We start with a nanobody modelled against a putative pre-16S rRNA nuclease from Candidatus Falkowbacteria. Every structure and outcome here comes from prediction, and no binding has been measured at the bench.

The target: MNYLGIDWGQSKIGFALGTSEMKISSPILILSYKNLSELAKSIQKLIDDEKIDELIIGQPKTLAGEENLHKNFEEFLNWIKQFGKLVHLEDERMSTKYAESMKKEFKGYKKVGDDDIAAAAILQSYFERL

The starting nanobody: QVQLVESGGGLVQAGGSLRLSCAASGATISDLGMTWFRQAPGKEREFVAAVNADGSSTTYLPSVKGRFTISRDNAKNTVYLQMSSLKPEDTAVYYCGGSLADIIRSERYAQYWGQGTQVTVSS

Residues are numbered sequentially along each chain, without an antibody scheme. The nanobody's CDR3 loop lies along a target strand, with Asp102 and Ile103 making backbone hydrogen bonds to the target's Ile30, and Arg105 doing likewise with Ile28. Arg105 also forms a salt bridge with the target's Asp116, while Arg108 and Tyr109 reach its helical Glu50. In the framework, Pro62 rests against the target's Phe106. Each candidate is built on the reference, the best design so far, and compared with it. All substitutions are in the binder.

We begin with I103Y and Y109K, which come out far behind in the prediction. In the reference, Ile103 lies against the target's Ile30, and Tyr109 covers Ile28, Leu29 and Leu46 while hydrogen bonding to Glu50. The candidate cannot be placed reliably. A charged lysine may suit that greasy patch poorly, though either change could be responsible.

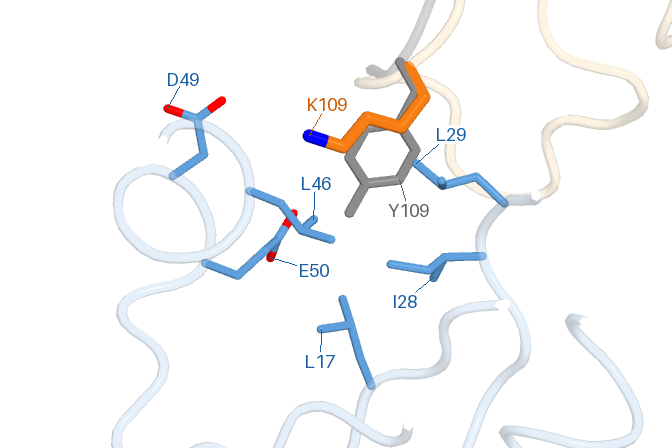
Y109K near the target's Ile28, Leu29, Leu46 and Glu50, with the old side chain gray, the new one orange and target residues blue. Each close-up shows one of several predicted models, with close polar atoms joined by dashes; only those that persist from model to model count as bonds in the text.

Next, A53W, I104R and S106Y together fall far behind. Ala53, in CDR2, has no steady contact, while Ile104 and Ser106 only graze the target strand around Ile28. All three replacements are larger, so crowding is conceivable, but the new pose is too uncertain to show it.

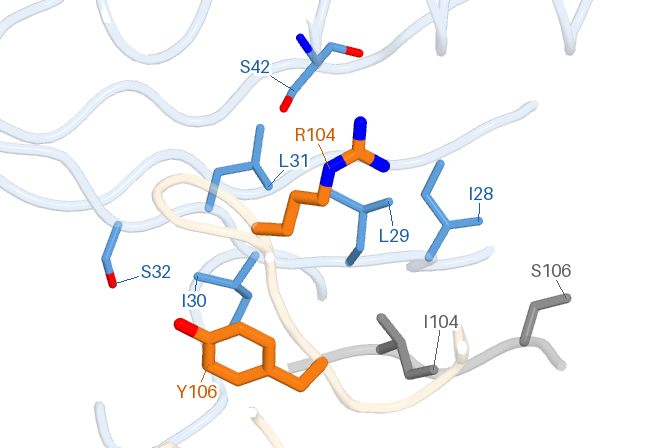
I104R and S106Y, overlaid on the reference pose, near target residues Ile28 to Ser32.

With I103M, R105V and Y109F, the prediction again puts the candidate far behind, without a dependable pose. Arg105 normally lies against the target's Pro27 and Ile117 and pairs with Asp116, and valine has neither its reach nor its charge. The side chains facing Ile30 and Glu50 change too, so the causes are entangled.

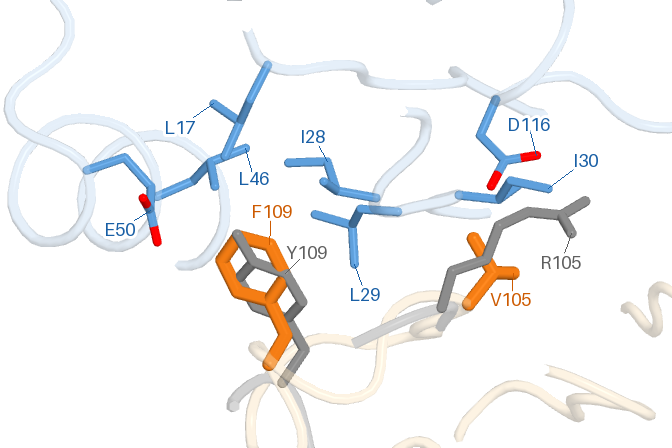
Y109F and R105V with the target's Ile28, Leu29, Glu50 and Asp116.

S57V, R108S and Y109L also trail by a wide margin. Ser57, in CDR2, only brushes the target's Lys12 and Val112, but Arg108 and Tyr109 supply the polar links to Glu50. Serine cannot form a salt bridge and leucine has no hydroxyl, which may be why no clear binding mode emerges.

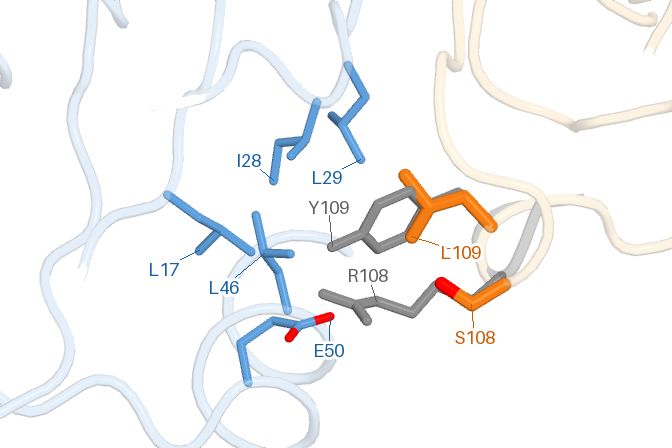
Y109L and R108S, overlaid on the reference pose, near the target's Leu29, Leu46 and Glu50.

Y109F on its own comes out far behind. Phenylalanine keeps the ring that covers the target's Ile28, Leu29 and Leu46, and lacks only the hydroxyl that bonds to Glu50, yet the pose becomes unreliable. We can infer that, in this reference, the ring depends on its polar anchor.

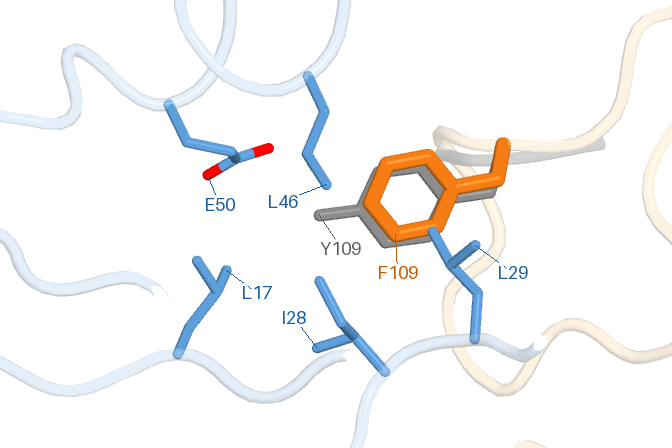
Y109F beside the target's Ile28, Leu29, Leu46 and Glu50.

Now take D102Y, Y109V and Q111K, which come out ahead in the prediction and become the reference. Tyr102 keeps the backbone bond to the target's Ile30, gives up aspartate's hydrogen bond to Ser32, and spreads across Lys12, Ile30, Leu31 and Ser32. Val109 still touches Ile28 and Leu29 but leaves Leu46 and Glu50, so that anchor is dispensable in this combination. Position 111 has no steady contact before or after.

The binder's Ser106 also settles against Ile28 and gains a backbone hydrogen bond to it. Broader packing and fuller strand pairing plausibly explain the gain, though no single substitution can claim it.

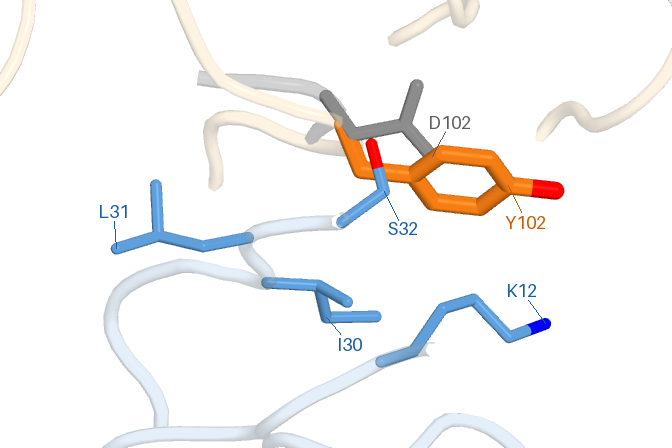
D102Y with the target's Lys12, Ile30, Leu31 and Ser32.

The single substitution Y102T lands far behind this new reference, with no trustworthy placement. Threonine could make the same backbone bond to the target's Ile30, but is too short to span Lys12 through to Leu31 and Ser32. That suggests the tyrosine side chain itself matters here.

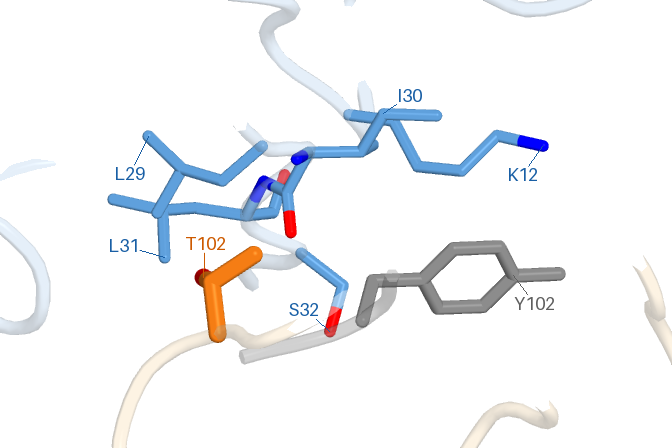
Y102T, overlaid on the reference pose, near the target's Lys12, Ile30, Leu31 and Ser32.

For A101V with R108Y, the result is far behind as well. Ala101 sits just at the edge of the target's Leu29, Ile30 and Leu31, and Arg108 pairs with Glu50. Valine might crowd the strand and tyrosine lacks the positive charge, but the uncertain pose cannot separate these possibilities.

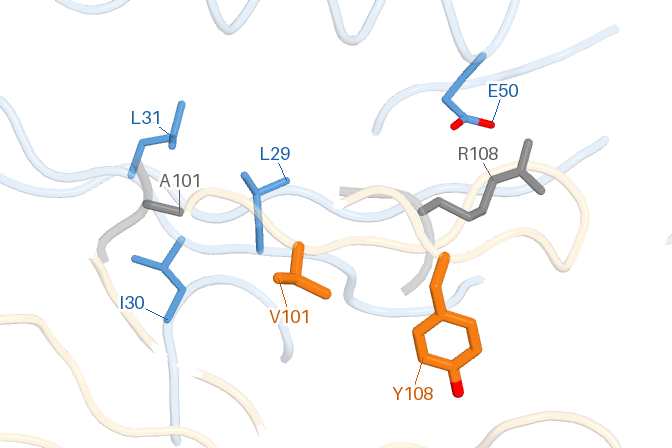
A101V and R108Y, overlaid on the reference pose, near the target's Leu29, Ile30, Leu31 and Glu50.

Y102D and V109Y restore the starting residues at both positions, and the candidate drops far behind. Asp102 forms a salt bridge with the target's Lys12 and a hydrogen bond to Ser32, and Tyr109 regains Leu46 and Glu50. However, position 102 no longer lies against Leu31, and Ser106 loses its packing and backbone bond with Ile28.

The restored polar contacts apparently do not compensate. Since Lys111 is still present, it cannot deliver the earlier gain alone, which points to Tyr102 and Val109.

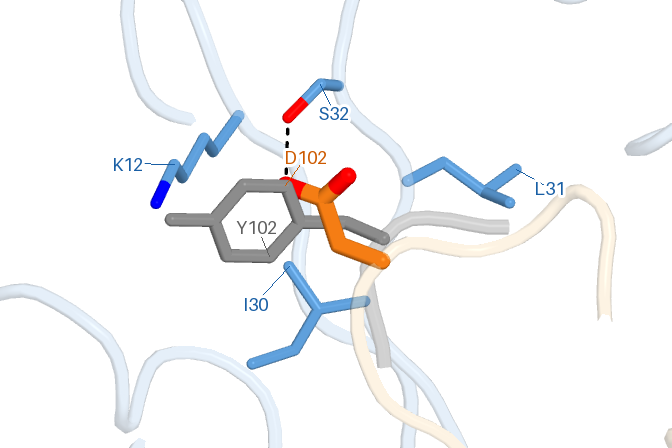
Y102D with the target's Lys12, Ile30, Leu31 and Ser32.

L100D and A110V move ahead in the prediction, and both are carried forward. Leu100 only skims the target's Leu31, and neither Asp100 nor position 110, before or after, holds a steady contact. Elsewhere, the binder's Ala101 now rests on the target's Leu29, and Arg108 on Leu17. The benefit may be indirect, through the shape of the loop.

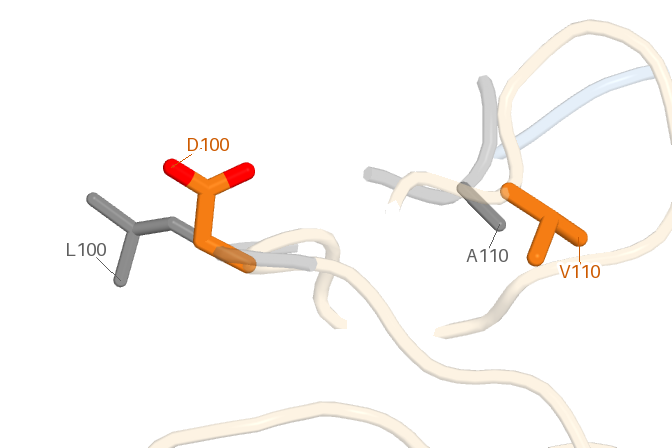
L100D and A110V, with no target residue close enough to be drawn.

The combination T59I, I103L and R105A comes out far behind and has no settled pose. Thr59, in CDR2, lightly touches the target's Asp114, and Ile103 sits on Ile30. Arg105 by now forms salt bridges with both Asp114 and Asp116. Alanine cannot answer those acids, a likely cost, although the other changes may contribute.

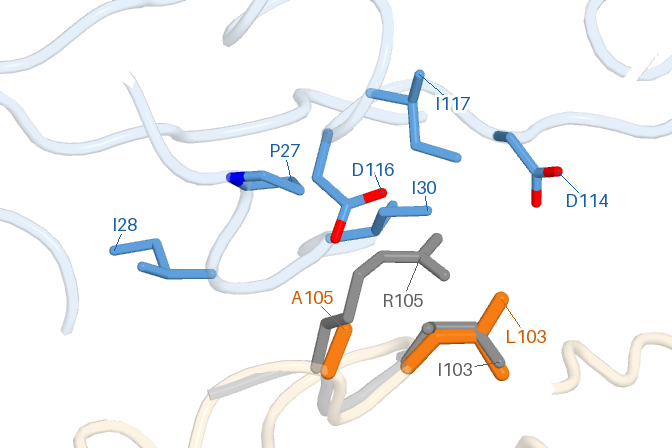
R105A and I103L, overlaid on the reference pose, near the target's Pro27, Ile30, Asp114 and Asp116.

S99G comes out ahead, and this candidate takes over as the reference. Neither serine nor glycine touches the target steadily, and the binder's Arg108 actually loses its contact with the target's Leu17. The contacts do not explain the gain, though glycine may let the base of CDR3 adopt a more comfortable backbone shape.

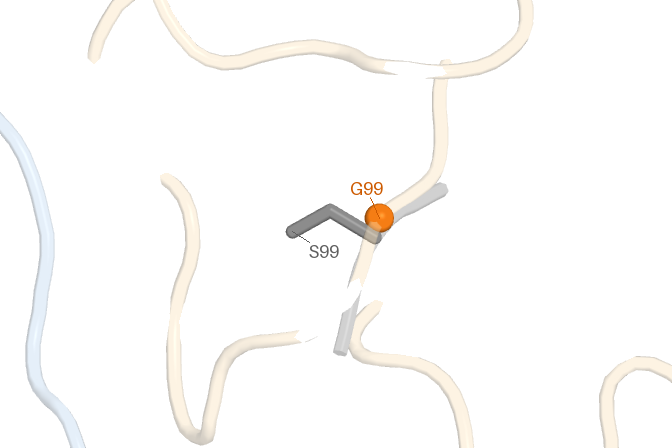
S99G, with no target residue near enough to appear.

Y102S, I104F and R108S leave the candidate far behind, its position unresolved. In the reference, Tyr102 hydrogen bonds to the target's Lys12 as well as covering the strand, Arg108 pairs with Glu50, and Ile104 only grazes Ile28. The serines probably remove too much packing and charge, and we cannot judge the phenylalanine separately.

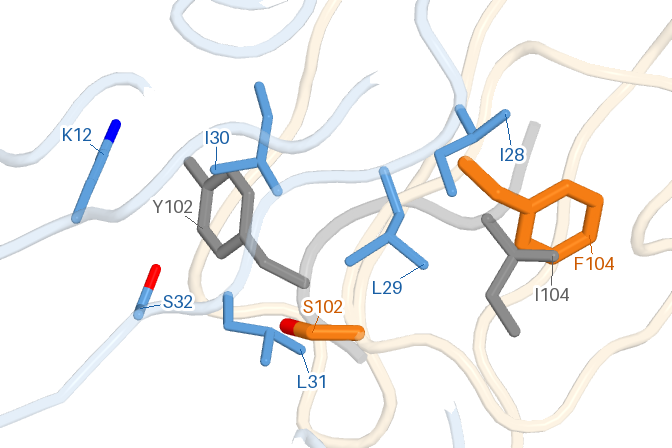
Y102S and I104F near the target's Lys12 and Ile28 to Ser32.

The prediction places I103P with R105N far behind, again without a credible pose. Both original residues pair with the target strand through their backbones. Proline has no amide hydrogen to donate and could distort that pairing, while asparagine offers no charge to the target's Asp114 and Asp116.

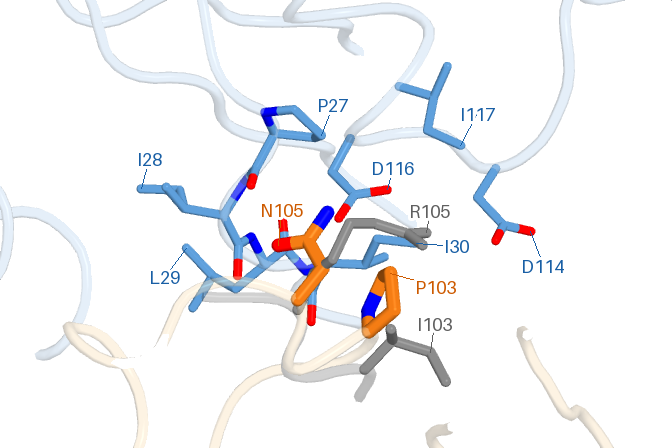
R105N and I103P, overlaid on the reference pose, near the target's Ile28, Ile30, Asp114 and Asp116.

R108D alone falls far behind. It replaces the arginine paired with the target's Glu50 by a short acid, and the nanobody can no longer be positioned with confidence. Like charges would repel, but every replacement tried here so far also gives up the salt bridge, so that loss may be enough.

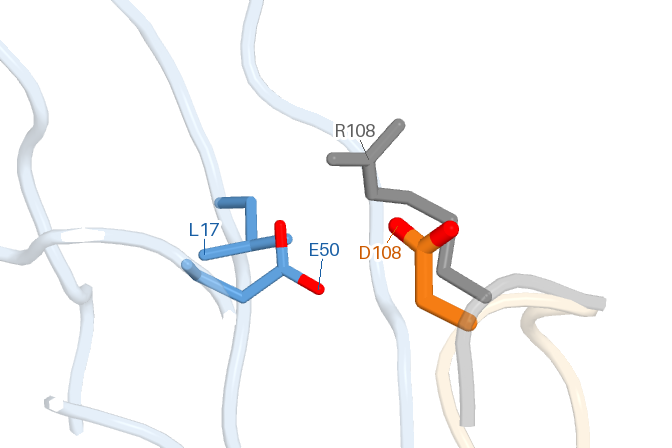
R108D, overlaid on the reference pose, near the target's Leu17 and Glu50.

R105K with R108H comes out far behind too, with no stable binding mode predicted. Lysine keeps a positive charge for the target's Asp114 and Asp116 but lacks arginine's broad, flat hydrogen bonding group. Histidine is shorter and mostly neutral, a doubtful partner for Glu50. At least one of these arginines seems hard to imitate.

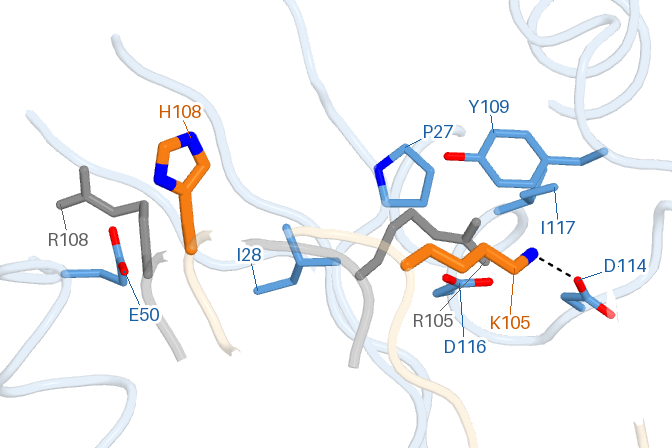
R105K and R108H near the target's Pro27, Ile28, Glu50, Asp114 and Asp116.

D100Y, I103L and S106Q end up far behind in the prediction. Asp100 at most brushes the target's Leu31, whereas Ile103 and Ser106 fit against Ile30 and Ile28 and bond to their backbones. Leucine's different branching or glutamine's length might disturb that fit, but there is no reliable pose to check.

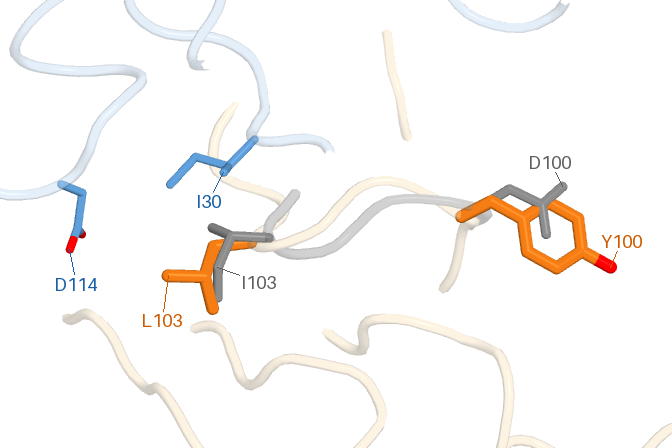
D100Y and I103L, overlaid on the reference pose, near the target's Ile30 and Asp114.

With Y102R, I103V and I104T, the candidate is far behind and its placement doubtful. Arginine replaces the ring with a positive charge near the target's Lys12, valine offers Ile30 less surface, and threonine alters a marginal contact with Ile28. Any of these could contribute.

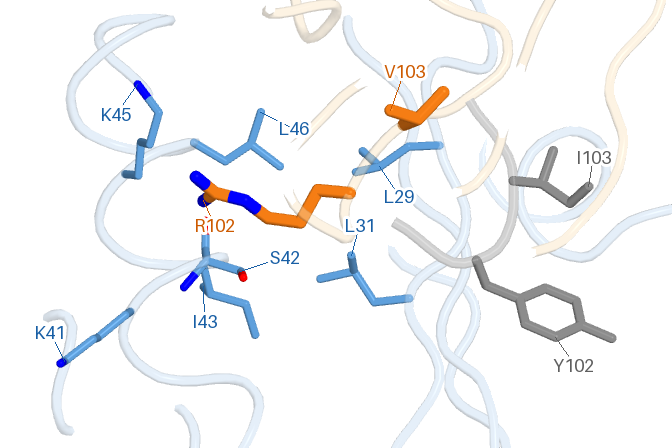
Y102R and I103V, overlaid on the reference pose, with the target's Leu29, Leu31, Ser42 and Leu46.

The best design is therefore the reference reached with S99G. It carries S99G, L100D, D102Y, Y109V, A110V and Q111K, and comes out far ahead of the start, with a confidently predicted interface.

Its sequence: QVQLVESGGGLVQAGGSLRLSCAASGATISDLGMTWFRQAPGKEREFVAAVNADGSSTTYLPSVKGRFTISRDNAKNTVYLQMSSLKPEDTAVYYCGGGDAYIIRSERVVKYWGQGTQVTVSS

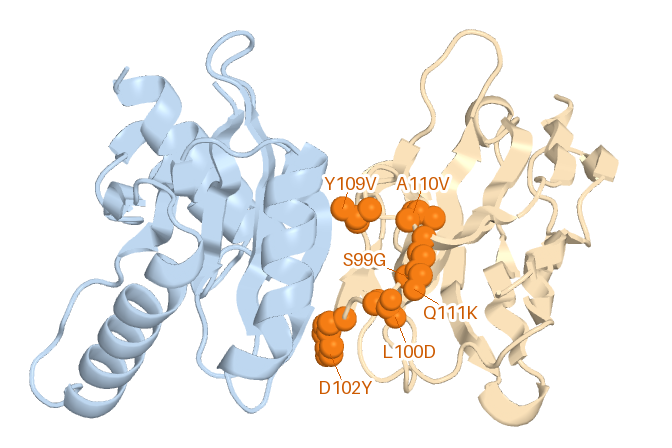
The final complex, with the target pale blue, the binder pale orange and side chains that differ from the start as orange spheres.

So what does this target want? The predictions favor a CDR3 that pairs with its exposed strand, using the backbones of binder residues 102 and 103 against Ile30, and 105 and 106 against Ile28. They favor tyrosine at 102, covering Ile30 to Ser32 and bonding to Lys12, together with a compact valine at 109 against Leu29. The binder's Ala101 also meets Leu29, and its Thr59 hydrogen bonds to Asp114.

The target's acids are best matched by arginines, at 108 for Glu50 and at 105 for Asp114 and Asp116. Isoleucine at 103 and serine at 106 look worth keeping, although these, like Arg105, are only ever changed alongside other residues. Positions with little direct contact, such as 99, 100 and 110, offer room for gains, perhaps by shaping the loop. What the predictions discourage is shrinking Tyr102, removing or reversing the arginines' charges, and disturbing the residues that hold the two backbones together.